Designing a nanobody against the sulfur carrier protein ThiS

Target, ThiS from the PVC group: MPKVILNGKETEFAEGENLQSFLRSRKPGVKNLIIEWNGKILTEKDPLETFTLKDGDTLNLFSMVGGG

Starting nanobody: QVQLVESGGGLVQAGGSLRLSCAASGRTSDIAAIGWFRQAPGKEREIVGAILWSHDFPYYADSVRGRVTISRDYAQNTVYLQMNSLKPEDTAVYYCAAYEPKRGVITIDIDDADYWGQGTQVTVSS

In silico complex, binder last:
């Protein structure tokens, strides 16, 4: 099974799965999500369904949930 | 361990500008993000903005509506908060906070900060 490094933890994903599908199953309801994917900064405004995950990709997830 | 030291605070007249610094030392490889917060007398501490440590990608709270800029100096392990068009309402103690890499979403808020600086006082006179 292919794997990504999600916040430092190996996590399996379906071959050919896109970033939107992957995140939806794992991070529902998170607001103001900032995604660092292989050093690239993405937000929920980016077309996440167009980014296909590859074995060994890195993902770091941040949220600005404070009141503002 | 990471130590954070804020500086650059002081007394400034309304309409003026200040640049605050947050100098990081120690195991700075343990920093994923830096947040700036402020606390006015009698009020709750609130976010001003944040920046990711590895990238020049800052975020700003709506309350500062285009009057602040957060930047970083890689060589000095320092994050800056440039404040312009200061108002008496900006009078507060300003704090920086550091967030370590985590297995899960790193939430940039008061409760999840791993390290805090001591704060620097900004006083804006009318």

All structures here are computed, and every binding effect is a prediction rather than a measurement.

1. What do the nanobody mutations R103F, T107E and D109A do in CDR3? Result: Predicted binding is about unchanged. Phe103 rests against target Lys9, which arginine only grazes, but Glu107 loses threonine's packing on target Val65. Gain and loss may cancel. The starting nanobody remains the parent sequence.

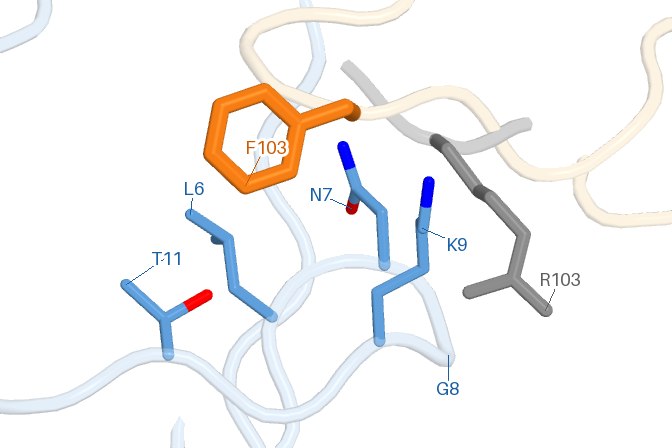
R103F, with the old side chain gray, the new one orange, and target residues including Asn7 and Lys9 blue. Dashes in these pictures mark polar contacts in a single prediction; a bond that most other predictions lack is treated as absent in the text.

2. How do G104D, V105I and T107I fare? Result: They are predicted to boost binding. Asp104 keeps the backbone hydrogen bond to target Asn7 and adds packing on Leu6. Ile105, one carbon larger than valine, reaches target Val30, while Ile107 makes only glancing contact. Fuller packing may explain the gain, though no mutation is isolated. All three enter the parent sequence.

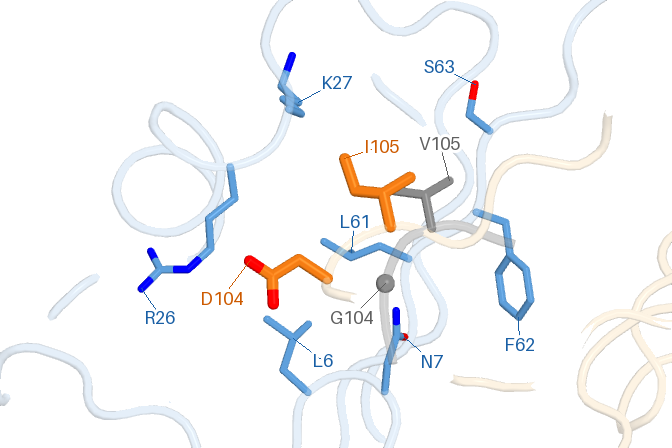
V105I and G104D near target Leu6, Asn7, Lys27 and Phe62.

3. What follows from I105G alone? Result: The modelled interaction gets weaker. Ile105 lies against target Lys27, Val30, Leu61 and Phe62, whereas glycine only brushes Asn7 and Leu61. This largely nonpolar patch appears to need a side chain to fill it.

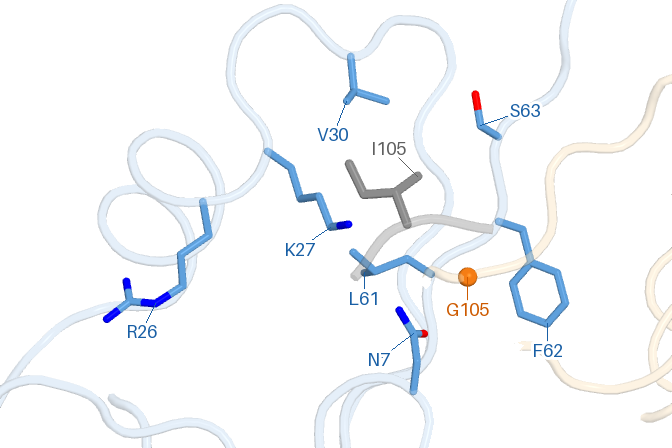
I105G beside target Lys27, Val30, Leu61 and Phe62.

4. What about H55E, Y59F and R103K? Result: This variant is expected to be a weaker binder. In CDR2, His55 hydrogen-bonds to target Glu36 and the Gly39 backbone. Glu55 loses both bonds and sets a negative charge beside that glutamate, a plausible penalty. Phe59 preserves tyrosine's packing, but Lys103 loses a backbone bond to target Asn7, which may also matter.

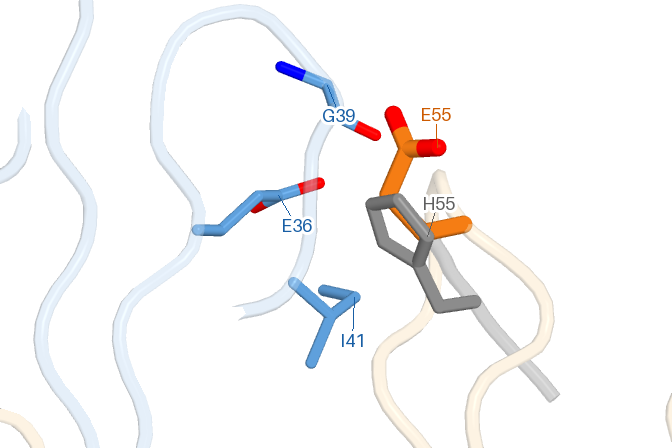
H55E near target Glu36, Gly39 and Ile41.

5. How does binding respond to A33V, L52D and Y59F? Result: The modelled interaction holds roughly steady. Val33 and Asp52 retain contact with target Phe62, and Phe59 now joins them. Asp52 brings a like charge near target Glu36 but hydrogen-bonds to Asn60, so new contacts may offset repulsion. The parent sequence stays.

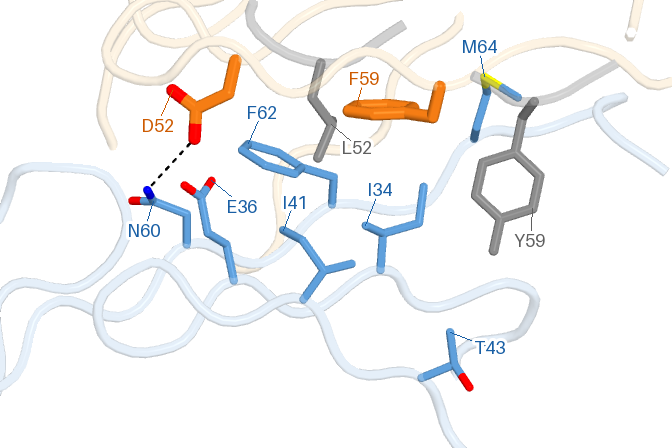
L52D and Y59F with target Glu36, Asn60, Phe62 and Met64.

6. What does R103G do by itself? Result: It is expected to enhance affinity. Glycine keeps the hydrogen bond to target Asn7, which uses the binder's backbone and needs no arginine side chain. No new contact explains the gain; perhaps glycine lets the loop settle more easily. R103G is carried forward.

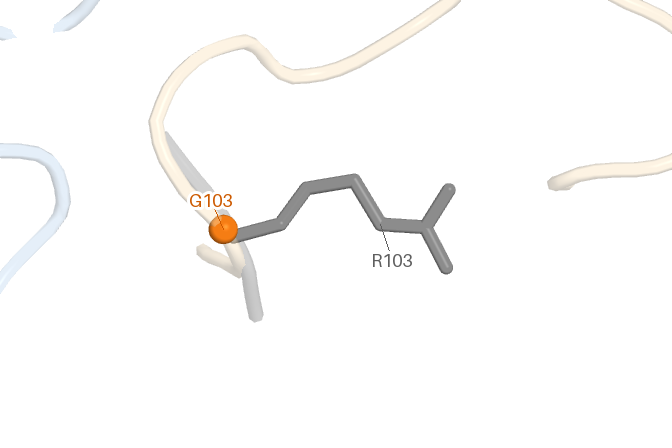
R103G, with no target residue near enough to draw.

7. What happens with H55L and Y59H? Result: The modelled interaction gets much weaker. Leu55 touches the same target residues as histidine, Glu36, Gly39 and Ile41, but its side chain cannot hydrogen-bond. His59 places a smaller polar ring against the target's hydrophobic Ile34 and Met64. Either change could be costly.

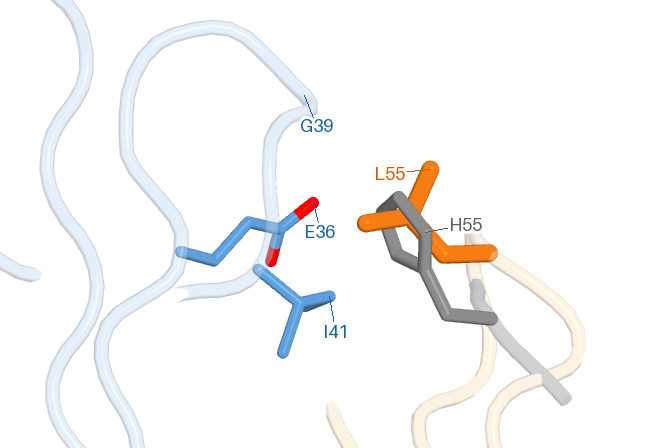
H55L beside target Glu36, Gly39 and Ile41.

8. How does A33M in CDR1 fare? Result: It is predicted to diminish binding. Alanine and methionine both contact target Phe62, so the contacts offer no explanation. Since valine appears tolerated in variant 5, methionine may simply be too long.

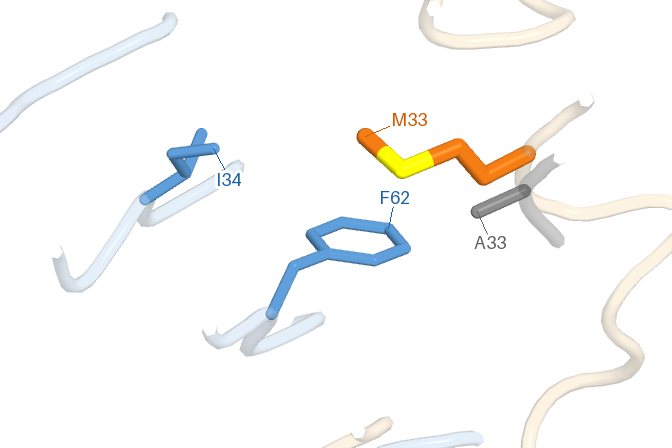
A33M near target Ile34 and Phe62.

9. What comes of L52I, H55Y and D109E? Result: A weaker binder is expected. Ile52 extends its packing to target Ile34 and Met64, but Tyr55 loses histidine's hydrogen bonds and touches only target Ile41. Glu109 also loosens contact with target Val65. These losses seem to outweigh the extra packing.

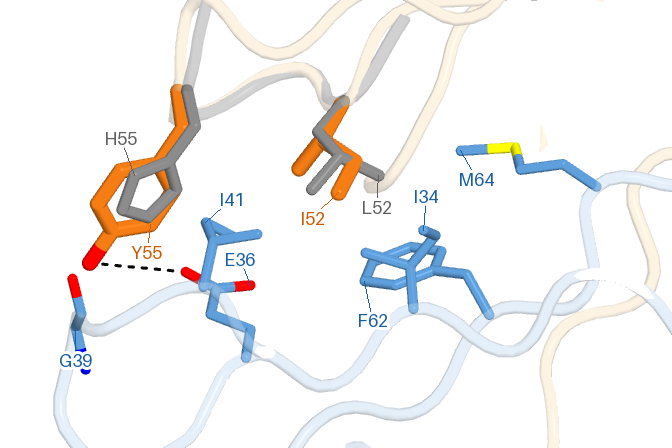
L52I and H55Y with target Ile34, Glu36, Ile41 and Phe62.

10. What is the effect of D104Y, I108M and D109L? Result: They are expected to reduce affinity sharply. Tyr104 adds hydrogen bonds to the target backbone at Arg26 and Lys27, and Met108 adds contact with target Phe62, while Leu109 leaves target Val65. The contacts do not explain so large a drop, although replacing branched Ile108 with flexible methionine might loosen the loop.

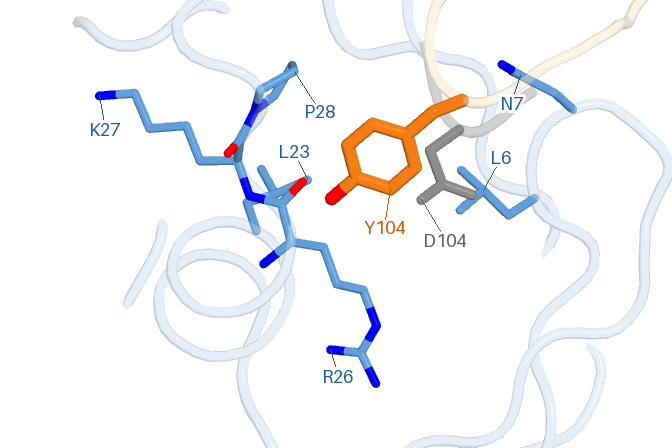
D104Y near target Leu6, Asn7, Arg26 and Lys27.

11. What about I107V with D109K? Result: Expected affinity stays about level. Valine, like isoleucine, only skims target Ser63 and Val65. Lys109 reverses the charge and has less contact with target Val65, suggesting that neither position is very demanding. Neither mutation is kept.

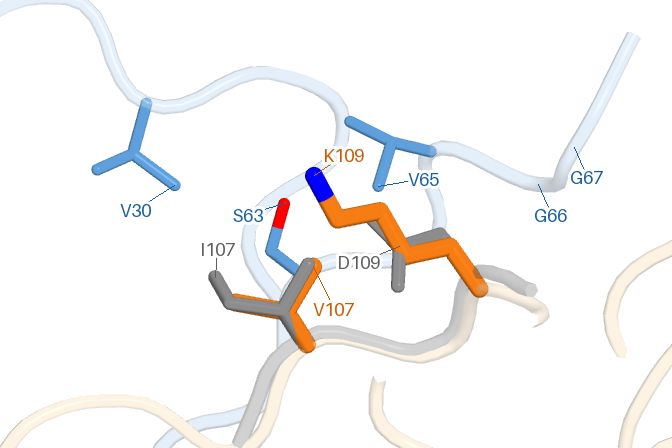
I107V and D109K beside target Ser63, Val65 and Gly67.

12. How do F57Y, I106K and I107K affect binding? Result: They are predicted to diminish it greatly. Lys106 keeps the backbone bonds to target Leu61 and Ser63 but loses isoleucine's packing on Asn7 and Phe62. A flexible, charged side chain probably suits this site poorly. Tyr57 retains its contacts and Lys107 packs on target Val65, making position 106 the likeliest cause.

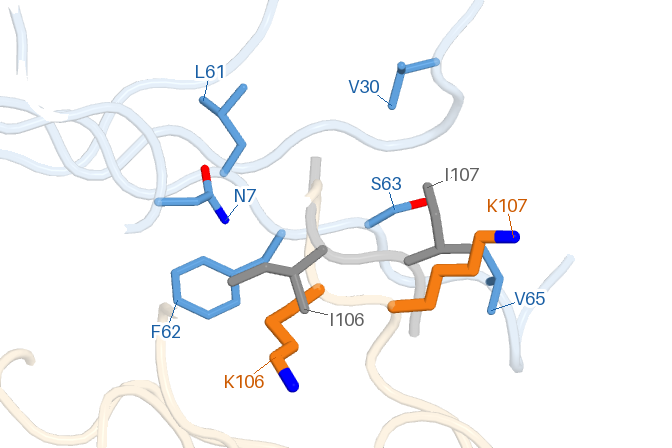
I106K and I107K with target Leu61, Phe62, Ser63 and Val65.

13. What happens with I106Y and I108Y? Result: The variant is expected to be a far weaker binder. Both parent isoleucines pair with the target backbone while covering target Phe62 and Met64. Aromatic rings may be too bulky there, but the variant cannot be placed reliably, so its contacts are unknown.

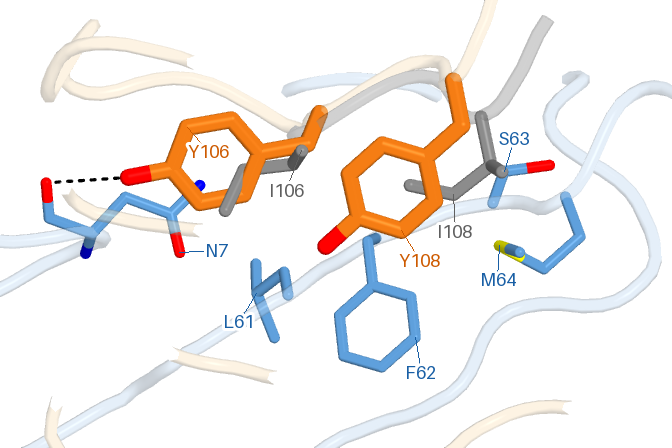
I106Y and I108Y near target Phe62, Ser63 and Met64.

14. And L52V, I106Y and I108W together? Result: The modelled interaction gets far weaker. Valine shortens one neighbour of target Phe62, while large rings replace both isoleucines. No trustworthy binding arrangement emerges, so crowding is only a guess, consistent with variant 13.

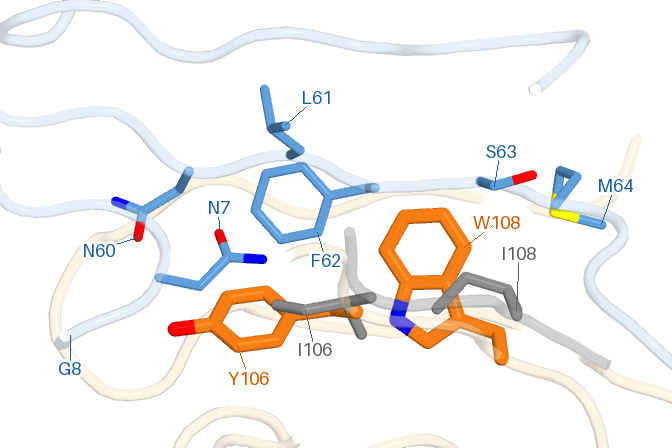
I106Y and I108W beside target Leu61, Phe62 and Met64.

15. What do P101E, I105V and I106L do? Result: They are expected to reduce affinity severely. In the parent sequence, Pro101 and Ile106 both touch target Asn7, and Ile105 fills the patch around target Val30. Losing proline's rigidity or the isoleucines' shapes could disturb CDR3, but the new structure is too uncertain to tell.

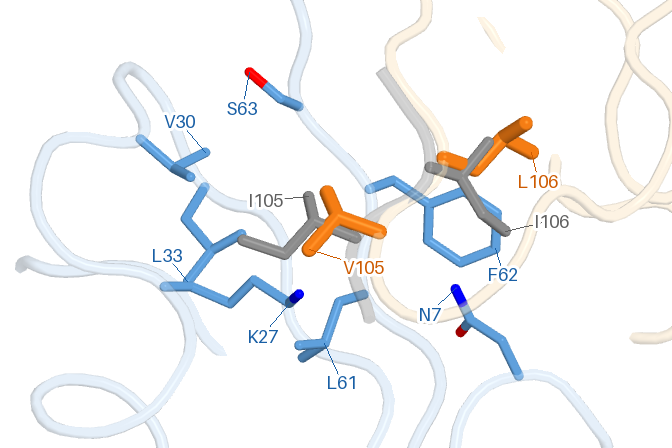
I105V and I106L with target Asn7, Val30, Leu61 and Phe62.

16. How does the pair G103S and I106L fare? Result: A much weaker binder is expected. Ser103 loses the backbone bond to target Asn7. Leu106 keeps its backbone pairing and contact with target Phe62, but also leaves Asn7. Isoleucine branches next to the backbone, favoring an extended strand, so leucine may be a poor substitute, although serine could share the blame.

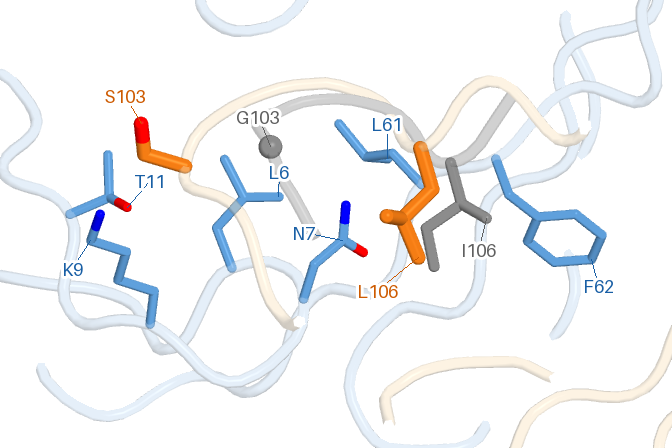
I106L and G103S near target Leu6, Asn7, Lys9 and Phe62.

17. What follows from D56G and F57Y? Result: The modelled interaction gets stronger. Binder position 56 has no stable target contact before or after, and Tyr57 covers target Ile34 and Ile41 as phenylalanine does. Elsewhere, Ile107 gains packing on target Val65, while His55 loses its bond to target Glu36. These contacts give no clear explanation; glycine might ease the CDR2 turn. Both mutations join the parent sequence.

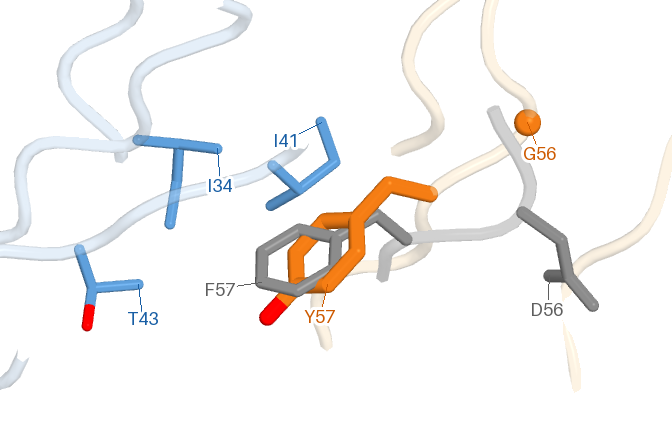
F57Y and D56G with target Ile34, Ile41 and Thr43.

18. What about G56D, Y57F and I105V? Result: They are predicted to diminish binding. The first two undo the preceding step, the shorter Val105 loses target Lys27, and Ile108 loses a backbone bond to target Val65. The reversal alone could explain the decline, leaving valine's share uncertain.

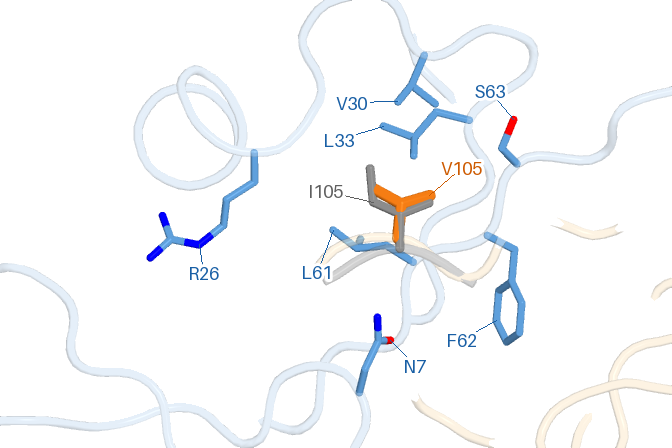
I105V beside target Val30, Leu61, Phe62 and Ser63.

19. How does binding respond to L52W, Y57F and I106L? Result: The modelled interaction becomes much weaker. Trp52 reaches target Asn7 and Asn60, Leu106 loses target Asn7, and Phe57 trades target Ile34 for Glu36. The nanobody shifts, taking its Ala32 and Ala33 off target Phe62. Tryptophan's bulk and leucine's different branching may both disrupt the fit.

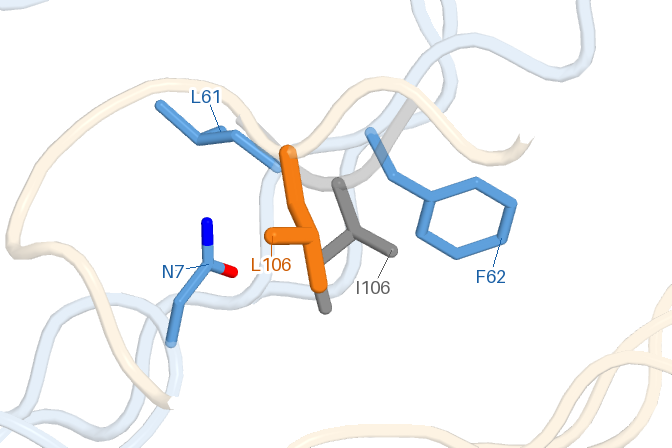
I106L near target Asn7, Leu61 and Phe62.

The best design is variant 17, which carries D56G, F57Y, R103G, G104D, V105I and T107I and is expected to be a far stronger binder than the starting nanobody.

Final sequence: QVQLVESGGGLVQAGGSLRLSCAASGRTSDIAAIGWFRQAPGKEREIVGAILWSHGYPYYADSVRGRVTISRDYAQNTVYLQMNSLKPEDTAVYYCAAYEPKGDIIIIDIDDADYWGQGTQVTVSS

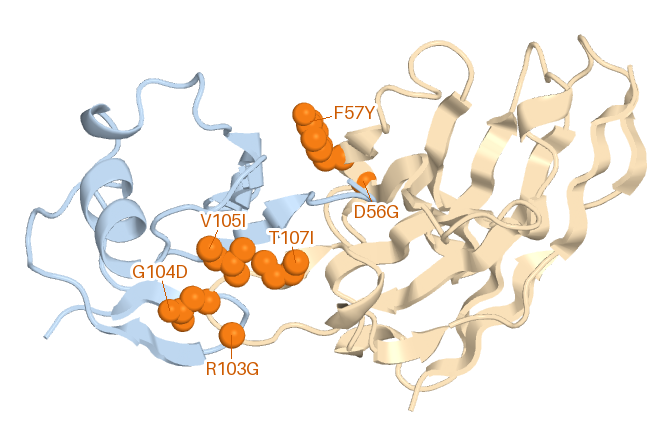
The whole final complex, with the target pale blue, the binder pale orange, and side chains that differ from the start as orange spheres.

Against ThiS, the predictions favor a CDR3 that pairs its backbone with target Leu61, Ser63 and Val65 and presents isoleucines at 105, 106 and 108 to the surface around target Val30, Phe62 and Met64. Every variant replacing Ile106 is predicted to bind far more weakly, though none changes it alone. Gly103 and Asp104 are favored beside target Asn7 and Leu6, while binder positions 107 and 109 appear more permissive.

Elsewhere on the binder, the predictions favor a small residue at 33, histidine at 55, Gly56 together with Tyr57 near target Ile34 and Ile41, and tyrosine or phenylalanine at 59 against target Met64. They argue against glycine at 105 and methionine at 33 and, on the evidence of combined mutations, against replacing His55, putting lysine or leucine at 106, or putting large rings at 52, 106 or 108.